Mutating a minibinder against a Salegentibacter general stress protein

The target was general stress protein 26 from Salegentibacter, or possibly one domain of it. Its site combined a short strand with neighbouring loops and helices, offering hydrophobic side chains, acidic residues and exposed backbone.

Target sequence: MTNLVESIKTGMLITCLSDRPLNVVPMTTKKIDGEGNIWFLSRLDSSQNCNIAQEPEIQLLYSAPNNKEFISIYGMASISLNPEKLKELYHTSDDAWFTGLDDPNLTAIKVIPKQSYYWDEKRNNYADPFASDRIPEKDKIRTGEKGKLQL

Starting binder, 89 residues: GELIVRLGDDEVIIRSDDLVILRRFARAVELAAKDPKNLALLGQLLSDFIPPEVVDRHVAAIRALVEQMRAAGMSPDAIQPTVRPSGHN

Here is the predicted structure of the unmutated complex.
Amino acid sequence: MTNLVESIKTGMLITCLSDRPLNVVPMTTKKIDGEGNIWFLSRLDSSQNCNIAQEPEIQLLYSAPNNKEFISIYGMASISLNPEKLKELYHTSDDAWFTGLDDPNLTAIKVIPKQSYYWDEKRNNYADPFASDRIPEKDKIRTGEKGKLQL
Amino acid sequence: GELIVRLGDDEVIIRSDDLVILRRFARAVELAAKDPKNLALLGQLLSDFIPPEVVDRHVAAIRALVEQMRAAGMSPDAIQPTVRPSGHN
């Protein structure tokens, strides 16, 4: 299932979850690491960076409606300047947003998933949100065993 | 190298061999001068590199400069962080 997030790429990141209206921005998923953490590049001066530094709780939504695949992820976010991680995440396509690895606005967002819900009608895969709240998506995904996800 | 954050005769100095990282800290200080909510961002960026008690001291010192600037009715541009190489380059 981690490959599904990587294949969709664009997630809707929701920050400062108590605010109304919700603070939502599209973010390109750069990587899911070996611990299941989700990584993005982000401008230092962005509203999402300020929001995450204030309140680390976030929601990520991934949608591929043509494949009827949907993922909702609750997690904790942090901002990182780790040089080895930035070098790992940075790709030449990011030159559209940054002047390179030395750009003073270059930062990374790390998301540690806590709870996730998954719909995959293409494979008749459903996740029961009441059954999976203590088992992160990366650790346990039960294909075809649940009837439907209640949204 | 050094990041120097100055308001009048008061200054805060943050040292690192990585000038790129210092420029990122400088950018966060500029944001905090415009909106003190960004002091939390500065603190989070520093925490990758230095112990929490040192982070707290630097953030508190910069908060004091920002508060002094605002109390005096000064522009955020009164705090102009400067990054310079070490004198041994």
């Amino acid at each position: 299932m981690t490959n599904l997030v990587e294949s969709i790429k664009t997630g809707m990141l929701i920050t400062c979850l108590s605010d109304r209206p919700l603070n939502v921005v599209p973010m390109t998923t750069k990587k899911i690491d070996g611990e299941g953490n989700i990584w993005f590049l982000s401008r230092l001066d962005s509203s999402q960076n300020c929001n995450i530094a204030q309140e680390p709780e976030i929601q990520l939504l991934y949608s591929a409606p043509n494949n009827k695949e949907f993922i909702s992820i609750y997690g904790m976010a942090s901002i990182s300047l780790n040089p080895e991680k930035l070098k790992e995440l940075y790709h030449t396509s990011d030159d559209a947003w940054f002047t390179g690895l030395d750009d003073p606005n270059l930062t990374a967002i790390k998301v540690i998933p806590k709870q996730s819900y998954y719909w995959d009608e293409k494979r008749n895969n459903y996740a029961d949100p009441f059954a999976s709240d203590r088992i992160p998506e990366k650790d346990k995904i039960r294909t075809g065993e649940k009837g439907k996800l209640q949204l | 190298g050094e990041l120097i954050v100055r308001l009048g005769d008061d200054e805060v100095i943050i040292r690192s061999d990585d000038l790129v990282i210092l420029r990122r800290f400088a950018r966060a200080v500029e944001l905090a001068a415009k909106d003190p909510k960004n002091l939390a961002l500065l603190g989070q960026l520093l925490s990758d590199f230095i112990p929490p008690e040192v982070v707290d001291r630097h953030v508190a010192a910069i908060r004091a400069l920002v508060e002094q600037m605002r109390a005096a009715g000064m522009s955020p541009d009164a705090i102009q962080p400067t990054v310079r190489p070490s004198g041994h380059n």

Every structure and binding effect here came from computational prediction, with nothing measured. A script chose the mutations, and each mutant was compared with the incumbent, the best design up to then.

Initially, the binder's first helix set V20 against target D102, I21 against target L81, and R27 and L31 against target L44. Its R24 reached the backbone of target L101, D103 and L106. On the second helix, A40, L41, Q44, L45, D48 and F49 ran from target A53 along the S78 to L81 stretch.

1. R27K with L45I was predicted to destabilize the complex strongly. Binder K27 still met target L44, but I45 lost the leucine's contact with target I79, and binder R24 came off L44. Isoleucine branches closer to the backbone and may have fitted less well, though either mutation could have been responsible.

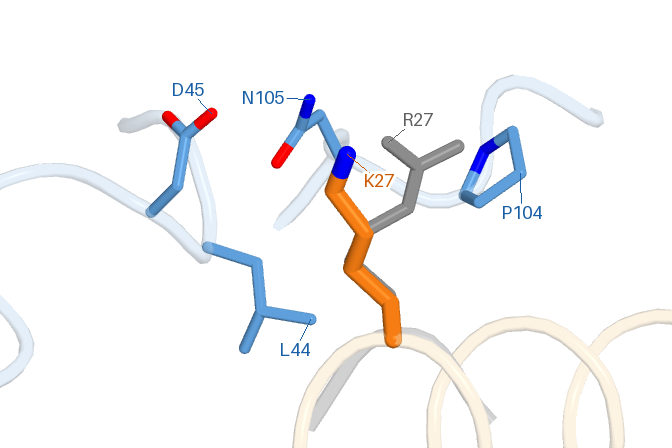
R27K near target L44, D45, P104 and N105, with the old side chain gray, the new one orange and target residues blue. Dashes in these pictures mark polar contacts in a single prediction; only those that persist from model to model count as bonds in the text.

2. L31F plus L41A was also predicted to be heavily destabilizing. Binder F31 kept the contacts with target L44 and D45, whereas A41 gave up target L44 and I79 and only grazed A53. Binder R24 also lost its hydrogen bond to target L106. Shortening the leucine plausibly left a hydrophobic gap.

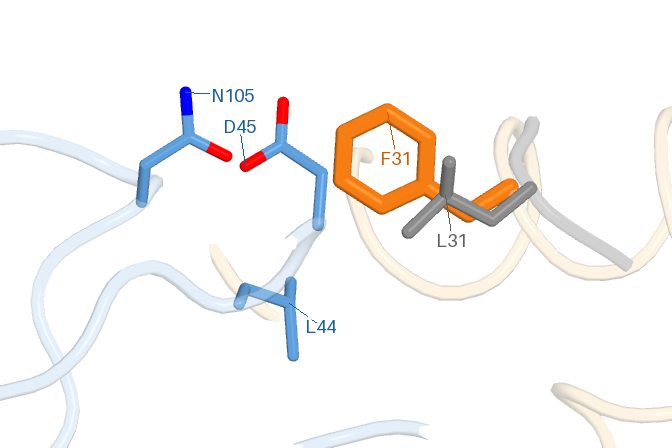
L31F beside target L44, D45 and N105.

3. F25L with V54E was predicted to stabilize the complex, and this mutant became the incumbent. Binder position 25 only brushed target L81 before and after, and position 54, in the third helix, had no lasting target contact. Binder D48 gained contact with target S80, but the contacts offered no clear explanation.

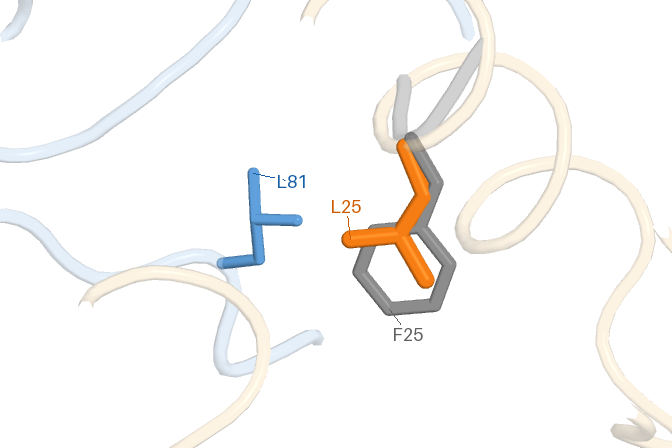
F25L beside target L81.

4. For R27E alone, the prediction was severe destabilization. In the incumbent, binder R27 lay against target L44 and formed a salt bridge with D45. Glutamate kept the first contact but lost the bridge, and a negative charge near that aspartate was probably unwelcome.

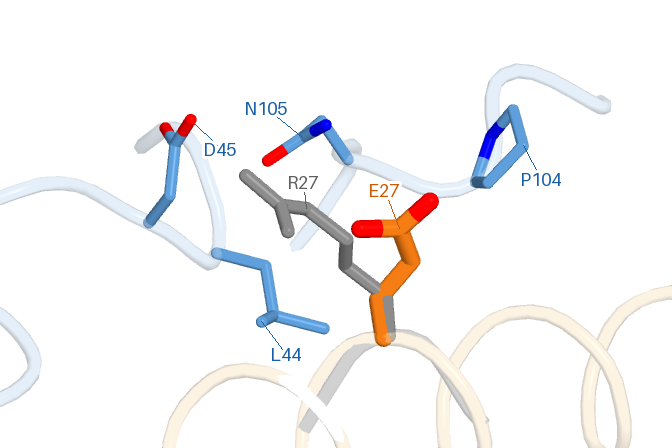
R27E with target L44, D45, P104 and N105.

5. V20S and L25G together were predicted to destabilize the complex greatly. Binder S20 lost the valine's contact with target D102, G25 no longer reached target L81, and the second helix shed contacts along the target strand. Both mutations removed hydrophobic bulk, and glycine may also have loosened the first helix.

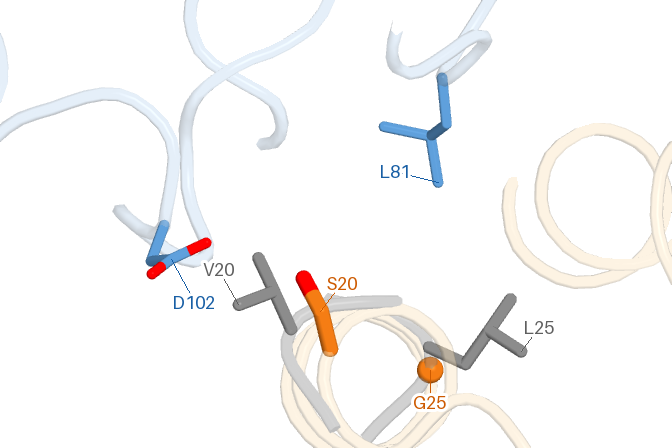
V20S and L25G near target L81 and D102.

6. A40P left predicted stability about unchanged and was not kept. Proline rested against target A53 as alanine had, while binder D48 gained a hydrogen bond to the backbone of target N82. Proline is often tolerated near the start of a helix, which may have applied here.

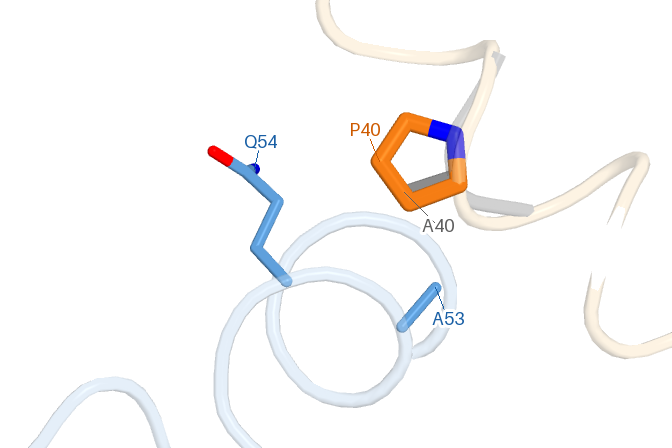
A40P next to target A53 and Q54.

7. D48Q was predicted to stabilize the complex and was carried forward. The binder's aspartate had hydrogen-bonded to target S80 and the backbone of L81. Glutamine traded the S80 bond for one to the backbone of target I79, while still lying against S80. Its longer, neutral side chain can both donate and accept hydrogen bonds, which likely suited the exposed strand edge.

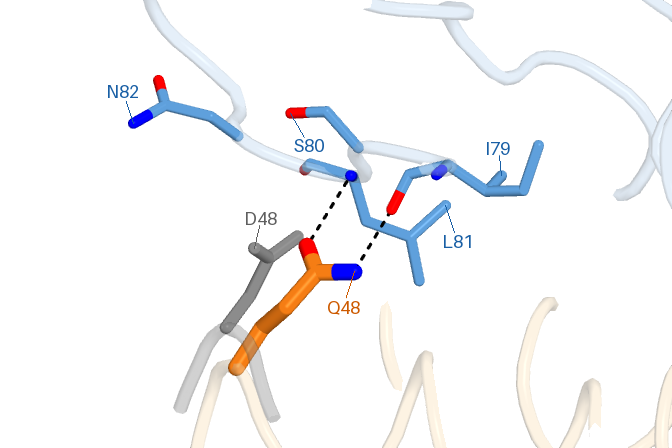
D48Q along target I79, S80, L81 and N82.

8. Pairing R27E with K37E was predicted to destabilize the complex. Binder position 27 again lost its salt bridge to target D45. In the second helix, position 37 lost its backbone hydrogen bond to target Q54 and merely skimmed C50 and Q54. The drop was smaller than in mutant 4, but the incumbent had changed, so this did not show that K37E helped.

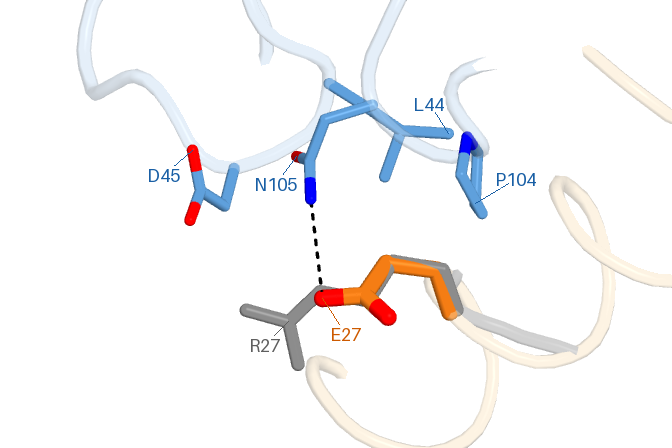
R27E facing target L44, D45, P104 and N105.

9. A large predicted destabilization followed V20A with L41K. Binder A20 fell out of contact with target D102. K41 hydrogen-bonded to the backbone of target L44 but lost I79, and nearby binder contacts with target A53, Q54 and S78 weakened. The new bond probably could not repay putting a charge among hydrophobic residues, although V20A may have contributed.

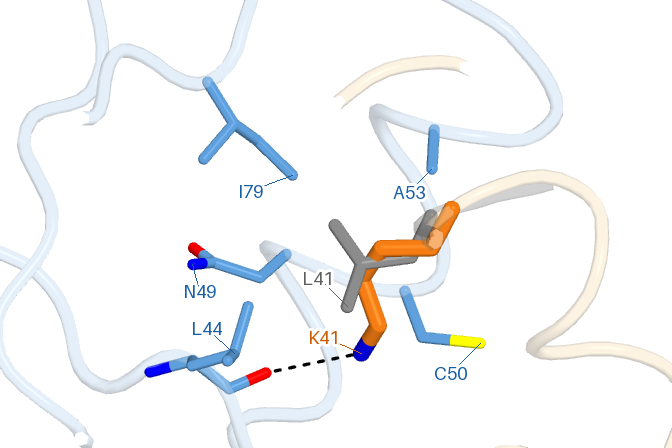
L41K among target L44, N49, C50, A53 and I79.

10. V20R with L41I was predicted to destabilize the complex sharply. Binder R20 made a salt bridge with target D102, while I41 exchanged target I79 for N49 and C50. A complementary charge was thus not enough to carry the pair, and side-chain shape at 41 may have mattered as well as hydrophobicity.

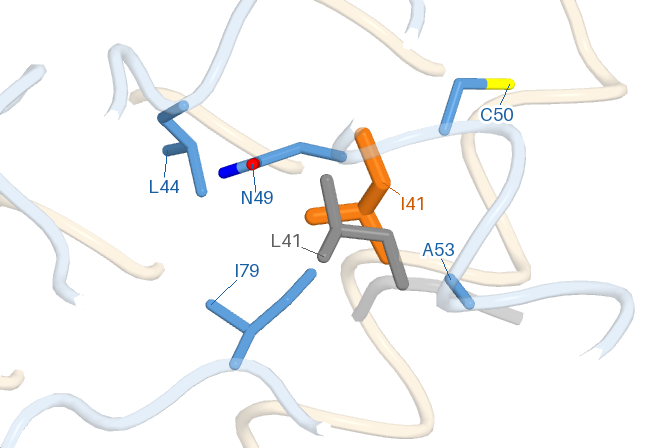
L41I among target L44, N49, C50, A53 and I79.

11. On its own, V20E was predicted to be destabilizing. The binder's glutamate still touched target D102, as valine had, but brought like charges together, and binder L45 lost target L44. Repulsion was the likely cause.

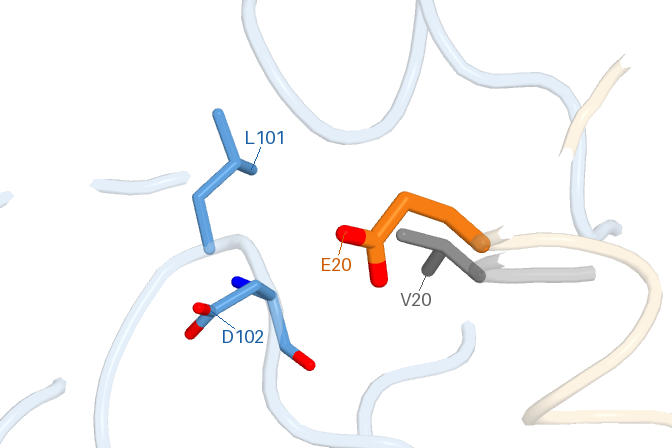
V20E near target L101 and D102.

12. R23M combined with Q48Y was predicted to destabilize the complex substantially. Binder M23 made fuller contact with target P104 than arginine had. Y48 hydrogen-bonded to target N82 but abandoned the backbone of I79 and L81, and binder L41 lost I79 too. The bulky ring seemed a poor match for the strand edge, though it was not tested alone.

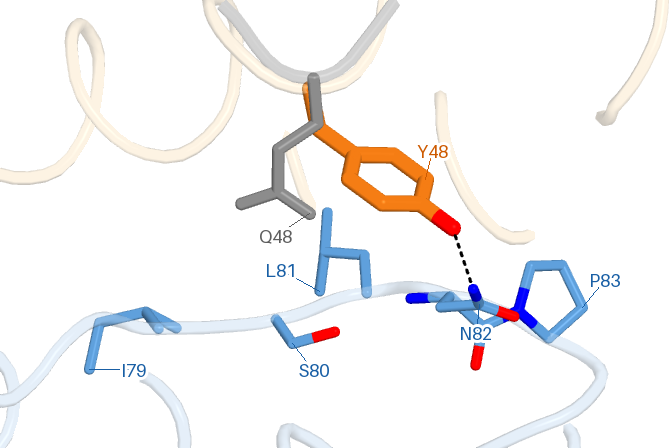
Q48Y along target I79, S80, L81, N82 and P83.

13. The mutant carrying A28M and L45I was predicted to be strongly destabilized in its complex with the target. Binder M28 pressed against target L44, which alanine had hardly reached, and I45 kept all the leucine's partners. However, binder L31 lost target L44 and V20 lost D102, suggesting that added bulk may have displaced the first helix.

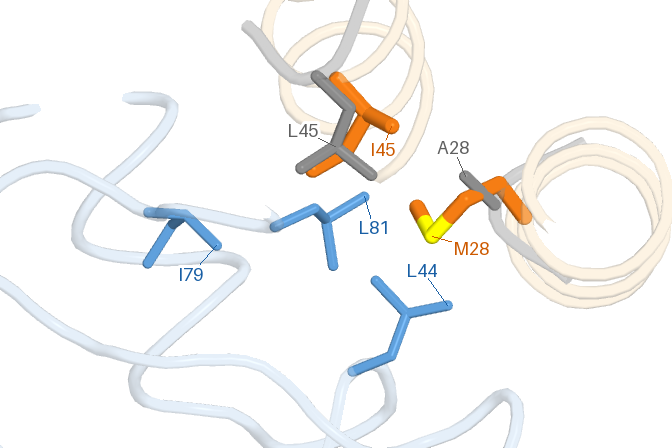
L45I and A28M around target L44, I79 and L81.

14. K37T with L41M was predicted to destabilize the complex. Binder T37 lost the backbone hydrogen bond to target Q54, while M41 retained target L44, A53 and I79 and added N49. This was the mildest loss among mutants changed at 41, perhaps because methionine still reached I79, but their differing companion mutations clouded the comparison.

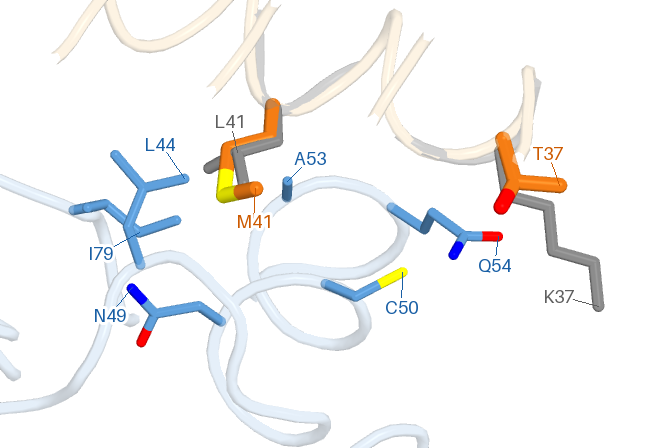
L41M and K37T near target L44, N49, C50, A53, Q54 and I79.

15. R27L with G43R was predicted to stabilize the complex, giving a new incumbent. Binder L27 gave up the salt bridge to target D45, stayed against L44 and added N105, so the bridge was evidently dispensable. Position 43 had no persistent target contact either way. Leucine may have suited the surface around target L44, or replacing glycine may have steadied the second helix; no mutant separated the two.

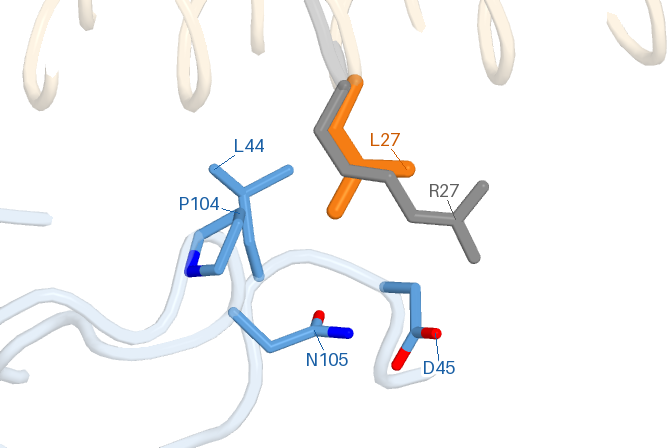
R27L beside target L44, D45, P104 and N105.

16. A28E alone was predicted to destabilize the complex severely. Like alanine, the glutamate scarcely met target L44, yet binder R24 and L31 both lost contact with that leucine. A larger, charged side chain probably disturbed the packing of its neighbours.

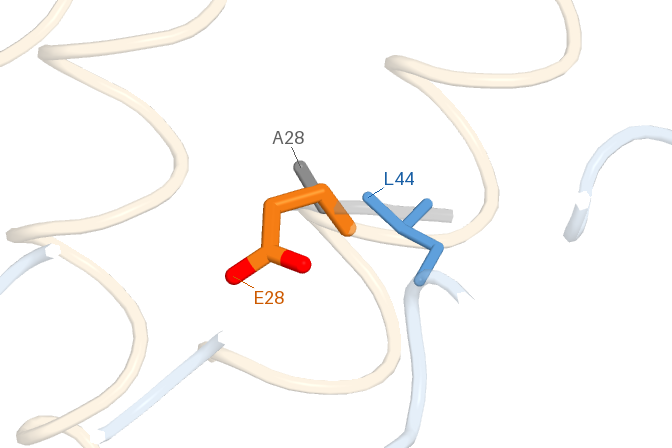
A28E next to target L44.

17. With R24Y and K37F, predicted destabilization was large. Binder Y24 kept the hydrogen bond to the backbone of target L106 and gained contact with T107, but lost L44 and the bonds to L101 and D103. F37 lay against target C50 and Q54 and regained a backbone bond to Q54. The likelier culprit was R24Y, since tyrosine cannot match arginine's spread of hydrogen bond donors.

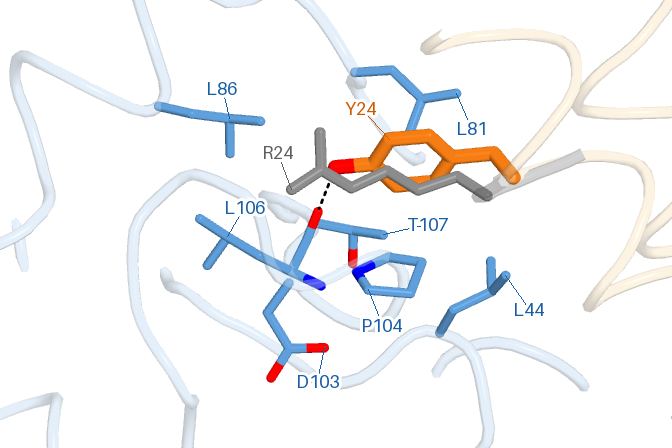
R24Y among target L44, L81, L86, D103, P104, L106 and T107.

18. The single mutation Q48H was predicted to be strongly destabilizing. Histidine kept the hydrogen bond to the backbone of target I79 and touched L81, but lost the L81 backbone bond and the S80 contact. Binder L41 also lost target I79. A rigid ring apparently could not span the strand edge as glutamine's flexible amide did.

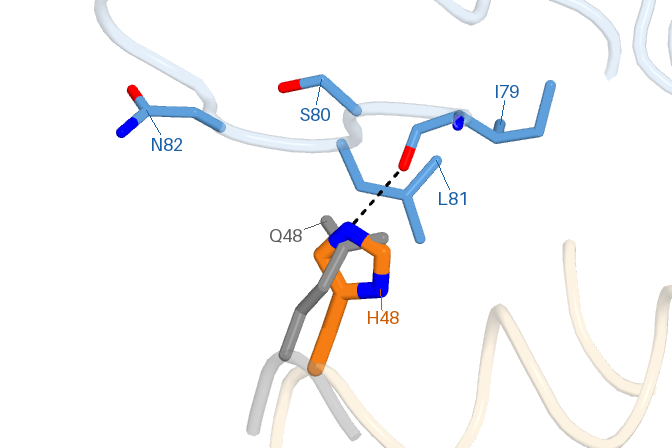
Q48H along target I79, S80, L81 and N82.

19. D18N with A28L was predicted to destabilize the complex greatly. In a binder loop, N18 lost the aspartate's faint contact with target P83. L28 settled against target L44, but binder R24 lost its packing with target L44 and L106, and L27 lost N105. As in mutants 13 and 16, a larger residue at 28 appeared to crowd out other contacts.

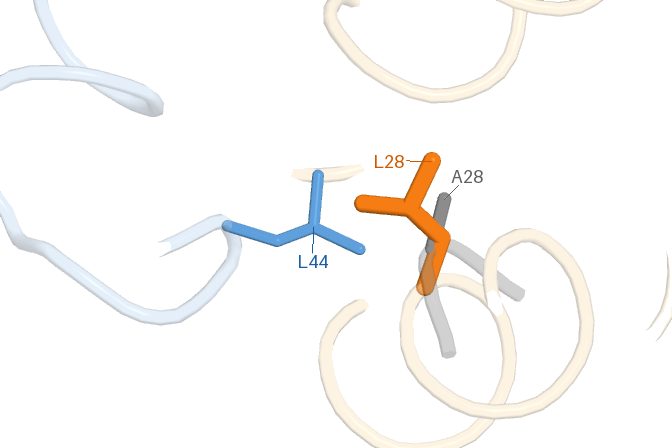
A28L next to target L44.

The best design was mutant 15, carrying F25L, R27L, G43R, D48Q and V54E. It was predicted to form a much more stable complex than the starting binder, with a confidently modelled interface.

Final sequence: GELIVRLGDDEVIIRSDDLVILRRLALAVELAAKDPKNLALLRQLLSQFIPPEEVDRHVAAIRALVEQMRAAGMSPDAIQPTVRPSGHN

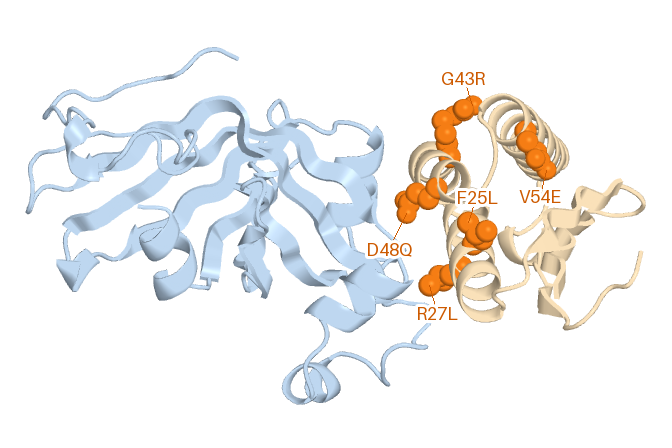
The final complex, with the target pale blue, the binder pale orange and side chains that differ from the start as orange spheres.

Overall, the predictions favored a binder that covered target L44, I79 and L81 with hydrophobic side chains and hydrogen-bonded to the backbone around them. Binder L27, L31, L41, L45 and F49 supplied the cover, with alanine at 28 leaving room. Mutants with a shorter, charged or differently shaped residue at 41, or isoleucine at 45, all fared worse, although each carried another mutation.

For the polar contacts, the predictions favored binder R24 against the backbone of target L101, D103 and L106, and Q44 and Q48 against that of I79 and L81. Glutamine at 48 had the cleanest support, beating both aspartate and histidine in single mutants. At the rim, no mutant replacing binder V20 improved on it, while position 40 accepted alanine or proline. The changes to avoid were acidic residues at binder 20 and 27, near target D102 and D45, anything bulkier than alanine at 28, and aromatic rings at 48 and probably 24.